Scientist: The target is a bacterial L-methionine sulfoximine/L-methionine sulfone acetyltransferase.

Target sequence: MLLRDATQADLPAILAIFNDVIATSNAIYTETPATLEDRTAWFALRATQGYPVLVADDDGQVAGFASFGDFRPYPGYRHTVEHSVHIHRDWRGKGLGSLLTEALCERAAAIGKHVMVGAIDGANAGSIRMHEKLGFKEVGRMPEAAIKRGQWLDLVLMQRWLEAPGTVRND

Starting minibinder: SELEALQLYLSKLEEAIAALKEEIQQVKEEGDGEYEEEMVAHLKSQLAQSEKAASDTRERIAEVIANA

This is the structural model for those sequences.
């Protein structure tokens, strides 16, 4: 298993994982499958931000992918990011979620980010526990913040410090 | 093909670059001063990242064409 930066050549595999997650879980709050054009535009956005997209490469197969984006658009939030981590169905339950999440936090810290946010479905106790073990702390719950397949979903917000709280920043 | 995928990616980067340039100009024309300098600096940083990505992609396209 190799963690590496994605290239545009990974986008078909990333798309397949993304659409499988849309179809089979509550991790992505839409019912509409993405297209290759959509994922290419998303990948270009990450490049414009200087934000990495990571893949877990298992002997030439993409076992999972991960990225982070801005938590909110105002410039005051420029040091706060929110992650997205998705695992291919055949590689789930093997600790890749933890591996990719930790790697993202390291990359975010390396480019000067202060806080990583995880937005987790409230029914996903396994993911909440995994994040706690990685040093995330639950900081809020929003009952019925999203809807999918006719079911209201609770949103749990978890936060991890990427540097010491109160660190002085002038960038 | 590899070339077609690279061209699609470059197209998306070029769209982002155009949008960033337009947004920078609009902020400069309509700015009230309170957030203008900070917002322009942020958008310019994103523009520089985008232009680097597009330049790298153009080089890769040229390599693919030269090796065809």
């Amino acid at each position: 298993m190799l963690l590496r930066d994605a290239t545009q050549a990974d986008l078909p595999a990333i798309l397949a994982i993304f659409n499988d997650v849309i179809a089979t879980s509550n991790a992505i709050y839409t019912e509409t499958p993405a297209t290759l054009e959509d994922r290419t535009a998303w990948f270009a956005l990450r490049a414009t931000q200087g934000y990495p997209v990571l893949v877990a490469d298992d002997d030439g197969q993409v076992a999972g992918f991960a990225s982070f984006g801005d938590f909110r658009p105002y410039p005051g939030y420029r040091h706060t990011v929110e992650h997205s981590v998705h695992i291919h169905r055949d590689w789930r339950g093997k600790g890749l979620g933890s591996l990719l999440t930790e790697a993202l936090c390291e990359r975010a810290a390396a480019i000067g980010k202060h806080v990583m946010v995880g937005a987790i479905d409230g029914a996903n106790a396994g993911s909440i526990r995994m994040h706690e073990k990685l040093g995330f702390k639950e900081v809020g719950r929003m009952p019925e913040a999203a809807i999918k397949r006719g079911q209201w979903l609770d949103l749990v917000l978890m936060q991890r410090w990427l540097e010491a709280p109160g660190t002085v920043r002038n960038d | 093909s590899e070339l077609e995928a690279l061209q699609l990616y470059l197209s998306k980067l070029e769209e982002a670059i155009a949008a960033l340039k337009e947004e920078i100009q609009q902020v400069k024309e309509e700015g009230d001063g309170e957030y203008e300098e900070e917002m322009v600096a942020h958008l310019k940083s994103q523009l520089a990242q985008s232009e680097k990505a597009a330049s790298d992609t153009r080089e890769r396209i040229a390599e693919v064409i030269a090796n065809a």

Colleague: The structures and binding changes we discuss are all computational predictions, not observations.

Scientist: Does mutating the binder's glutamate 38 to glycine gain or lose affinity compared with the start?

Colleague: Neither; predicted affinity is about the same, so the start remains the running best. Glu38, in the binder's second helix, rests against target Pro75 and forms a salt bridge with target Arg78. Glycine gives up both, while binder Gln46 picks up target Gln49. The charge pair appears dispensable here.

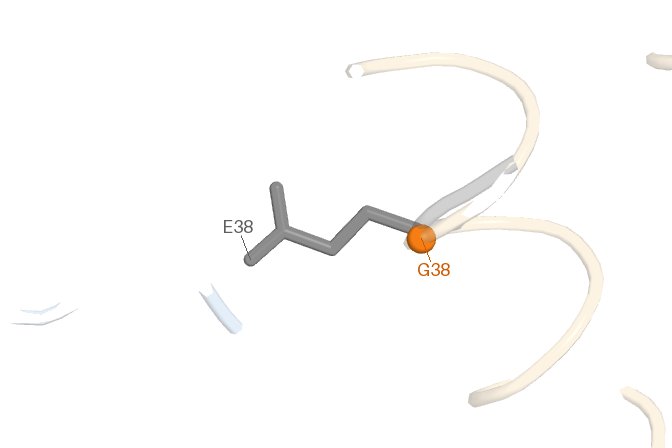
Glutamate 38 to glycine, with the old binder overlaid on the new pose: old side chains are gray, new ones orange and target residues blue, though none is near enough to draw here. The close-ups each come from a single predicted structure, whose polar contacts are dashed; the text counts only contacts that most of the models share.

Scientist: How would you classify binder glutamine 49 to arginine: enhancing, neutral or detrimental?

Colleague: Strongly enhancing, by prediction, and this becomes the running best. The glutamine, in the second helix, touches only target Thr48. Arginine hydrogen-bonds to that residue's backbone and lies along target Thr48, Gln49 and Gly50, while binder Ser50 switches from touching Thr48 to hydrogen-bonding with it. A target helix ends here, and its exposed carbonyls probably suit a long, positively charged donor.

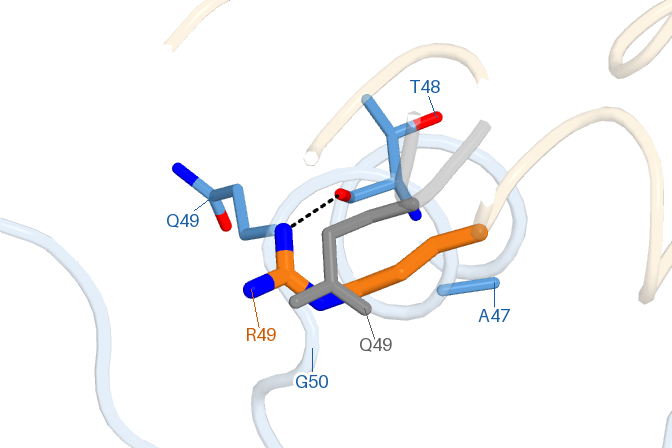
Glutamine 49 to arginine, beside target Ala47, Thr48, Gln49 and Gly50.

Scientist: What's the binding outcome of changing the binder's tyrosine 9 to valine and glutamate 38 to threonine?

Colleague: A large predicted reduction. Tyr9, in the first helix, nestles among target Gln8, Thr40, Phe43 and Ala44, whereas Glu38 now only grazes target Asn170. The variant cannot be placed reliably on the target. Losing the broad ring is the likelier cause, but the two mutations aren't separated.

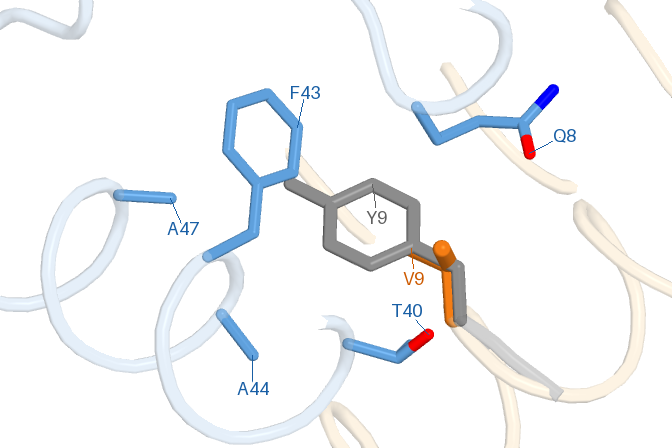
Tyrosine 9 to valine, overlaid on the earlier pose near target Gln8, Thr40, Phe43 and Ala44.

Scientist: I'd value your opinion on binder lysine 12 to leucine. Is binding poorer, stronger or comparable?

Colleague: Much poorer in the model. Lys12, in the first helix, lies against target Glu37, Thr40 and Ala41 and makes a salt bridge with Glu37. Leucine keeps Thr40 and Ala41 but loses Glu37 entirely, suggesting that reaching this glutamate matters.

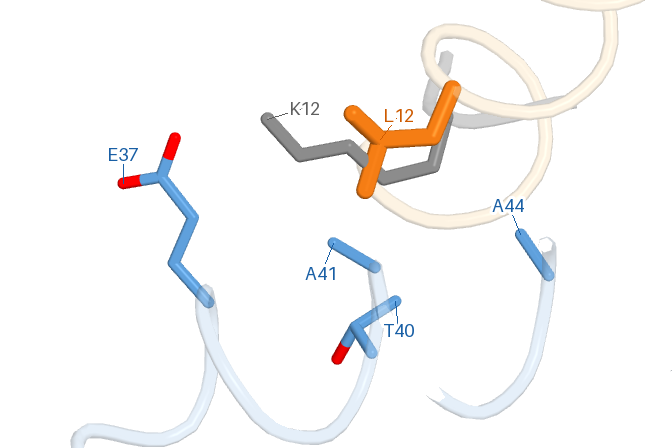
Lysine 12 to leucine, facing target Glu37, Thr40, Ala41 and Ala44.

Scientist: Up, down or flat: how does binder leucine 8 to tyrosine affect binding?

Colleague: Predicted binding goes sharply down. Either side chain at this first-helix position touches target Glu37 and Thr40. With tyrosine, however, binder Lys12 loses both residues, salt bridge included. The bulkier ring may crowd out its neighbour.

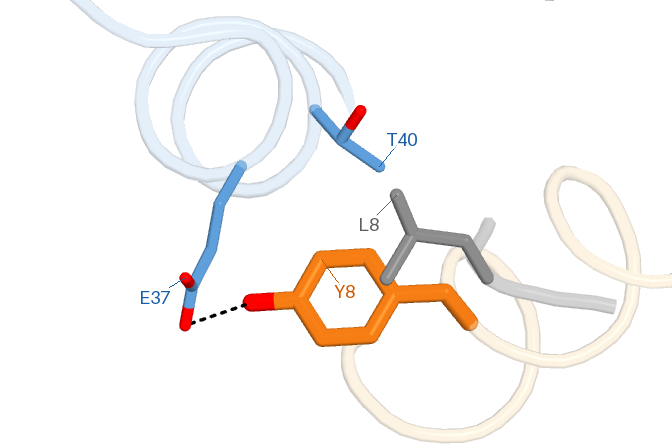
Leucine 8 to tyrosine, next to target Glu37 and Thr40.

Scientist: Suppose I drop the binder variant with glutamine 46 to threonine and serine 50 to asparagine. Would I miss a better binder?

Colleague: No, expected binding declines steeply. Both second-helix residues meet target Thr48, Gln46 through packing and Ser50 through a hydrogen bond. The variant has no dependable bound arrangement. The fit around Thr48 may be disturbed, though neither mutation can be blamed alone.

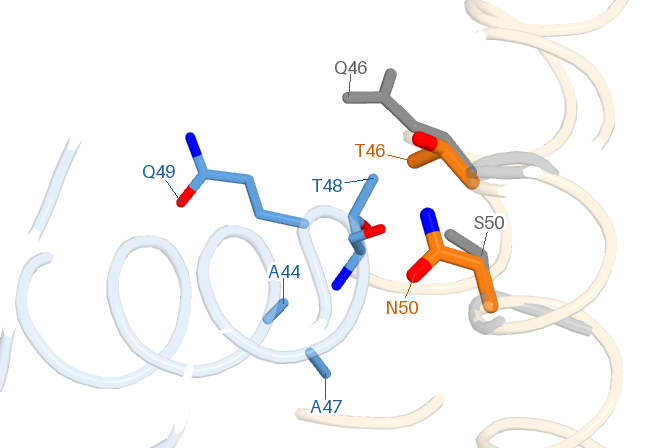
Glutamine 46 to threonine and serine 50 to asparagine, overlaid on the earlier pose near target Ala44, Ala47, Thr48 and Gln49.

Scientist: Does binder arginine 49 to methionine gain or lose affinity against the running best?

Colleague: It loses predicted affinity. Of arginine's target partners, Thr48, Gln49 and Gly50, methionine keeps only Gly50, and its side chain cannot donate the backbone hydrogen bond. Binder Ser50 also slips from hydrogen-bonding with Thr48 to simple contact. Length and flexibility seem insufficient here.

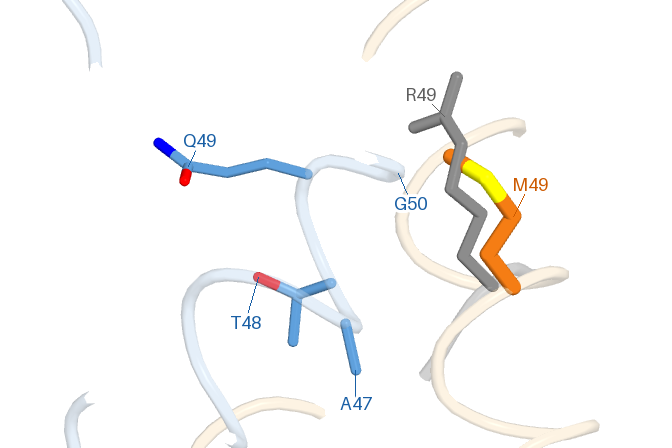
Arginine 49 to methionine, beside target Ala47, Thr48, Gln49 and Gly50.

Scientist: Is binder arginine 49 to tryptophan enhancing, neutral or detrimental?

Colleague: Detrimental to modelled affinity. Tryptophan still covers target Thr48, Gln49 and Gly50, but lacks the hydrogen bond to the Thr48 backbone. That suggests arginine's polar end supplies something that covering the surface does not.

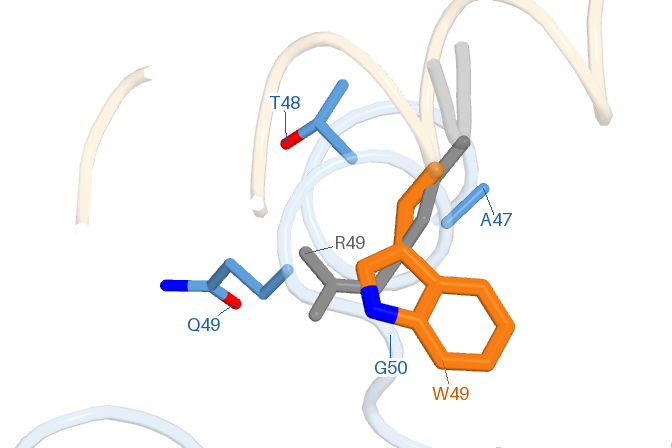
Arginine 49 to tryptophan, with target Ala47, Thr48, Gln49 and Gly50.

Scientist: What's the outcome of the binder's lysine 12 to phenylalanine together with glutamate 38 to tryptophan?

Colleague: A predicted improvement, and both mutations join Arg49 in the running best. Phe12 gives up the salt bridge but, unlike leucine, retains target Glu37 along with Thr40 and Ala41. Where Glu38 only brushes target Asn170, Trp38 settles against target Pro75 and Arg78, and binder Tyr35 also reaches Pro75. Flat rings can pack well against proline and the carbon stretches of charged side chains, which may help, but neither mutation can take sole credit.

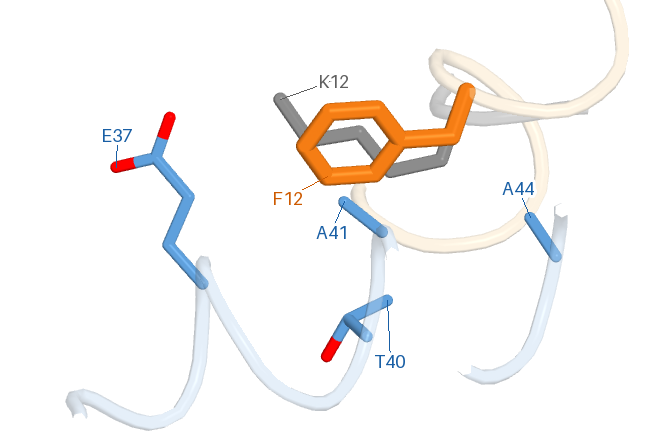
Lysine 12 to phenylalanine, facing target Glu37, Thr40, Ala41 and Ala44.

Scientist: In your opinion, is binding poorer, stronger or comparable with binder glutamine 46 to leucine?

Colleague: Poorer, the model predicts. Leucine touches target Thr48 as glutamine does. But binder Arg49, which in the running best hydrogen-bonds to the backbones of target Thr48 and Gln49, loses both bonds and leans on Thr48 instead. Binder Tyr35 also leaves target Pro75. Gln46 may help position the arginine.

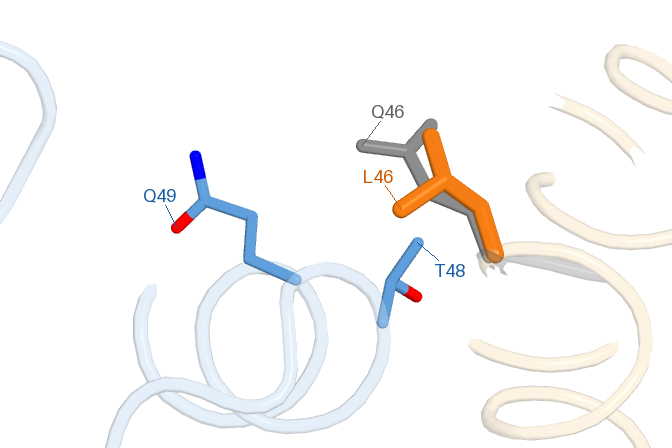
Glutamine 46 to leucine, near target Thr48 and Gln49.

Scientist: Up, down or flat for binder alanine 19 to lysine?

Colleague: Computed binding goes up, and Lys19 is carried into the running best. Neither residue at this first-helix position makes lasting contact with the target, and binder Tyr35 loses target Pro75. The contacts don't explain the gain.

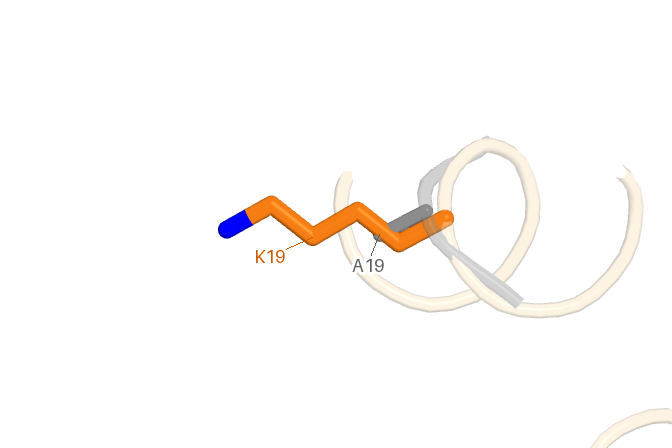
Alanine 19 to lysine, with no target residue close enough to draw.

Scientist: Would leaving out binder phenylalanine 12 to methionine mean missing a better variant?

Colleague: No, predicted binding declines. Methionine meets the same target residues, Glu37, Thr40 and Ala41, so no lost partner accounts for it. Perhaps a rigid ring fits this helix face better than a flexible, uncharged chain.

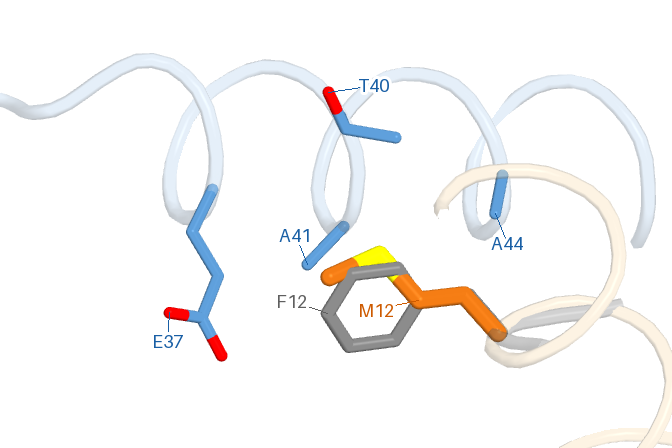
Phenylalanine 12 to methionine, facing target Glu37, Thr40, Ala41 and Ala44.

Scientist: Does binder tyrosine 9 to lysine gain or lose affinity?

Colleague: It loses a great deal of predicted affinity. Tyrosine spans target Gln8, Thr40, Phe43 and Ala44, whereas with lysine the model finds no convincing placement for the binder. This mutation isolates position 9, and suggests that a slender, charged chain cannot replace a ring on that partly hydrophobic patch.

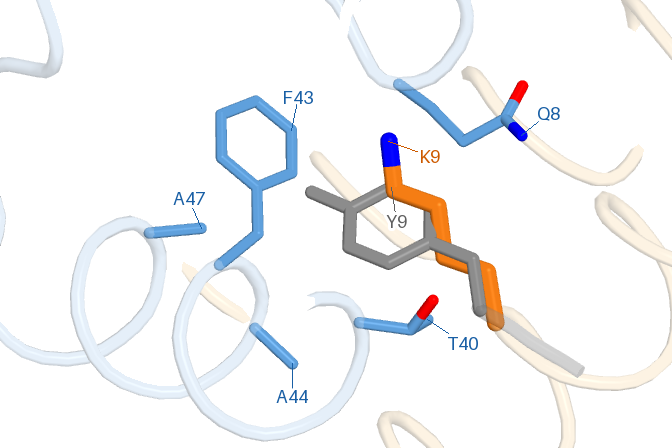
Tyrosine 9 to lysine, overlaid on the earlier pose near target Gln8, Thr40, Phe43 and Ala44.

Scientist: Would you call binder alanine 5 to glutamine enhancing, neutral or detrimental?

Colleague: Neutral in the prediction, so the running best keeps alanine. Early in the first helix, Ala5 just skims target Gln8, while glutamine reaches target Leu36. That new contact apparently adds little.

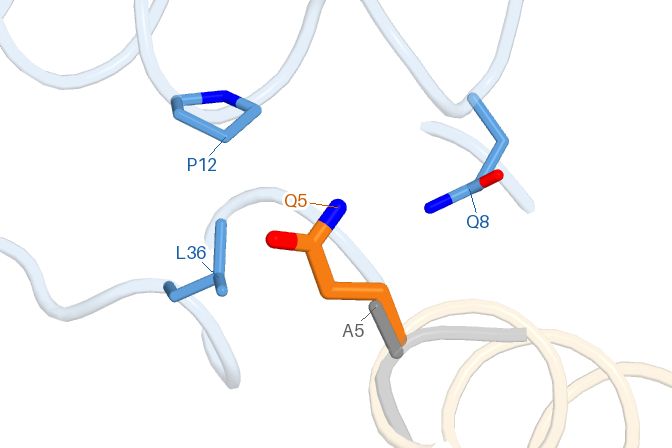
Alanine 5 to glutamine, near target Gln8, Pro12 and Leu36.

Scientist: What happens to binding with the binder's phenylalanine 12 to glutamine plus leucine 13 to isoleucine?

Colleague: A large computed reduction. Phe12 covers target Glu37, Thr40 and Ala41, and neighbouring Leu13 sits on target Ala44. The variant's position is too uncertain to assign contacts. Glutamine removes the ring and isoleucine branches closer to the backbone, so either or both could spoil the fit.

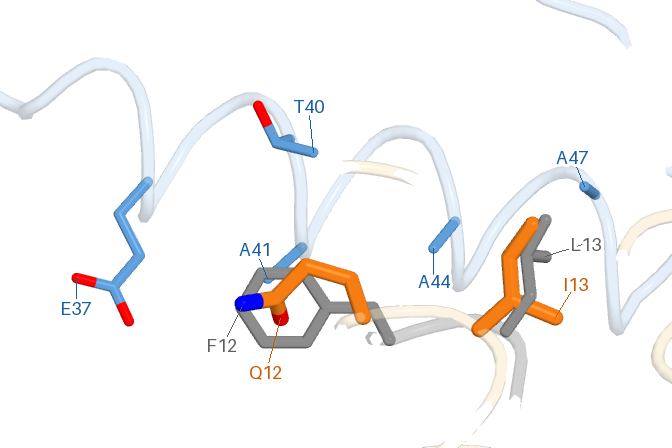
Phenylalanine 12 to glutamine and leucine 13 to isoleucine, overlaid on the earlier pose near target Glu37, Thr40, Ala41 and Ala44.

Scientist: What's your view of the binder's tyrosine 9 to leucine with serine 50 to phenylalanine: poorer, stronger or comparable?

Colleague: Binding is expected to be far poorer, and no trustworthy complex emerges. Leucine removes the ring beside target Phe43, and phenylalanine replaces the small hydrogen-bonding partner of target Thr48 with bulk. Both helices change, so the cause can't be pinned on one.

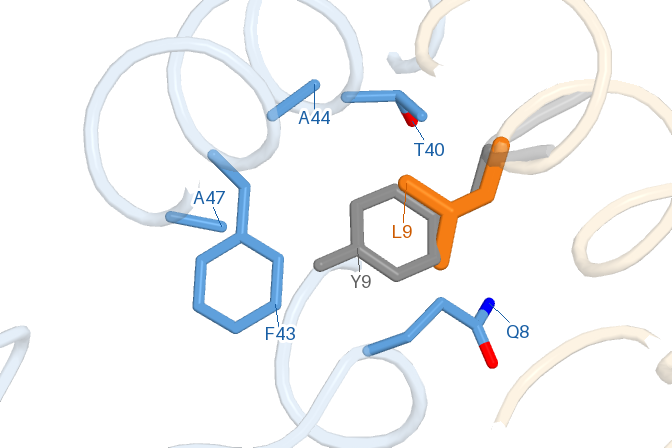
Tyrosine 9 to leucine, overlaid on the earlier pose near target Gln8, Thr40, Phe43 and Ala44.

Scientist: Up, down or flat for the binder's tyrosine 9 to arginine with arginine 49 to tryptophan?

Colleague: Far down, by prediction. The variant replaces both the ring against target Phe43 and the arginine bonded to the backbones of target Thr48 and Gln49, and its binding mode is unresolved. Trp49 alone is unfavorable in an earlier variant, and a charge at position 9 plausibly adds to the damage.

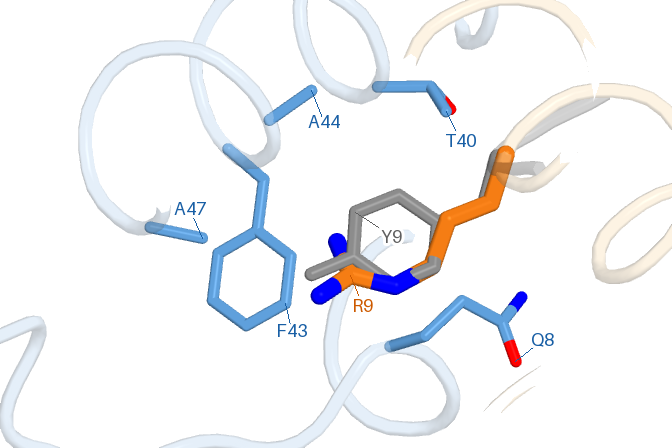
Tyrosine 9 to arginine, overlaid on the earlier pose near target Gln8, Thr40, Phe43 and Ala44.

Scientist: Which variant ranks best overall?

Colleague: The binder combining glutamine 49 to arginine, lysine 12 to phenylalanine, glutamate 38 to tryptophan and alanine 19 to lysine. It is predicted to bind far better than the start, with a confidently modelled interface.

Its sequence: SELEALQLYLSFLEEAIAKLKEEIQQVKEEGDGEYEEWMVAHLKSQLARSEKAASDTRERIAEVIANA

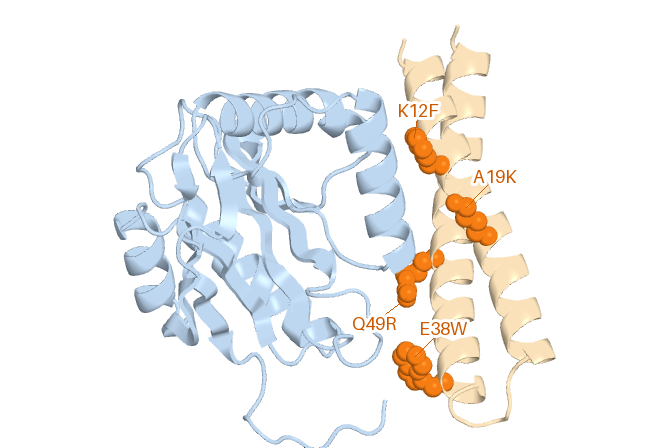
The whole final complex, with the target pale blue, the binder pale orange and side chains that differ from the start as orange spheres.

Scientist: So what does this target want from a binder?

Colleague: The predictions favor aromatic and hydrophobic packing along the target helix from Glu37 to Ala44. On the binder's first helix, that means Tyr9 and Phe12, flanked by Leu8 and Leu13. Where the target helix ends, they favor polar partners from the binder's second helix: Arg49 bonding to the backbone, with Gln46 and Ser50 on target Thr48. Binder Trp38, which finally rests on target Arg78 and Asp171, is supported only together with Phe12, and binder Lys19 helps without steady contact.

They argue against replacing the binder's Tyr9, putting tyrosine at position 8, using leucine or methionine at 12, or trading the polar side chains at 46 and 49 for hydrophobic ones. Touching the same target residues is often not enough in these models: shape and the surrounding polar interactions appear to matter too.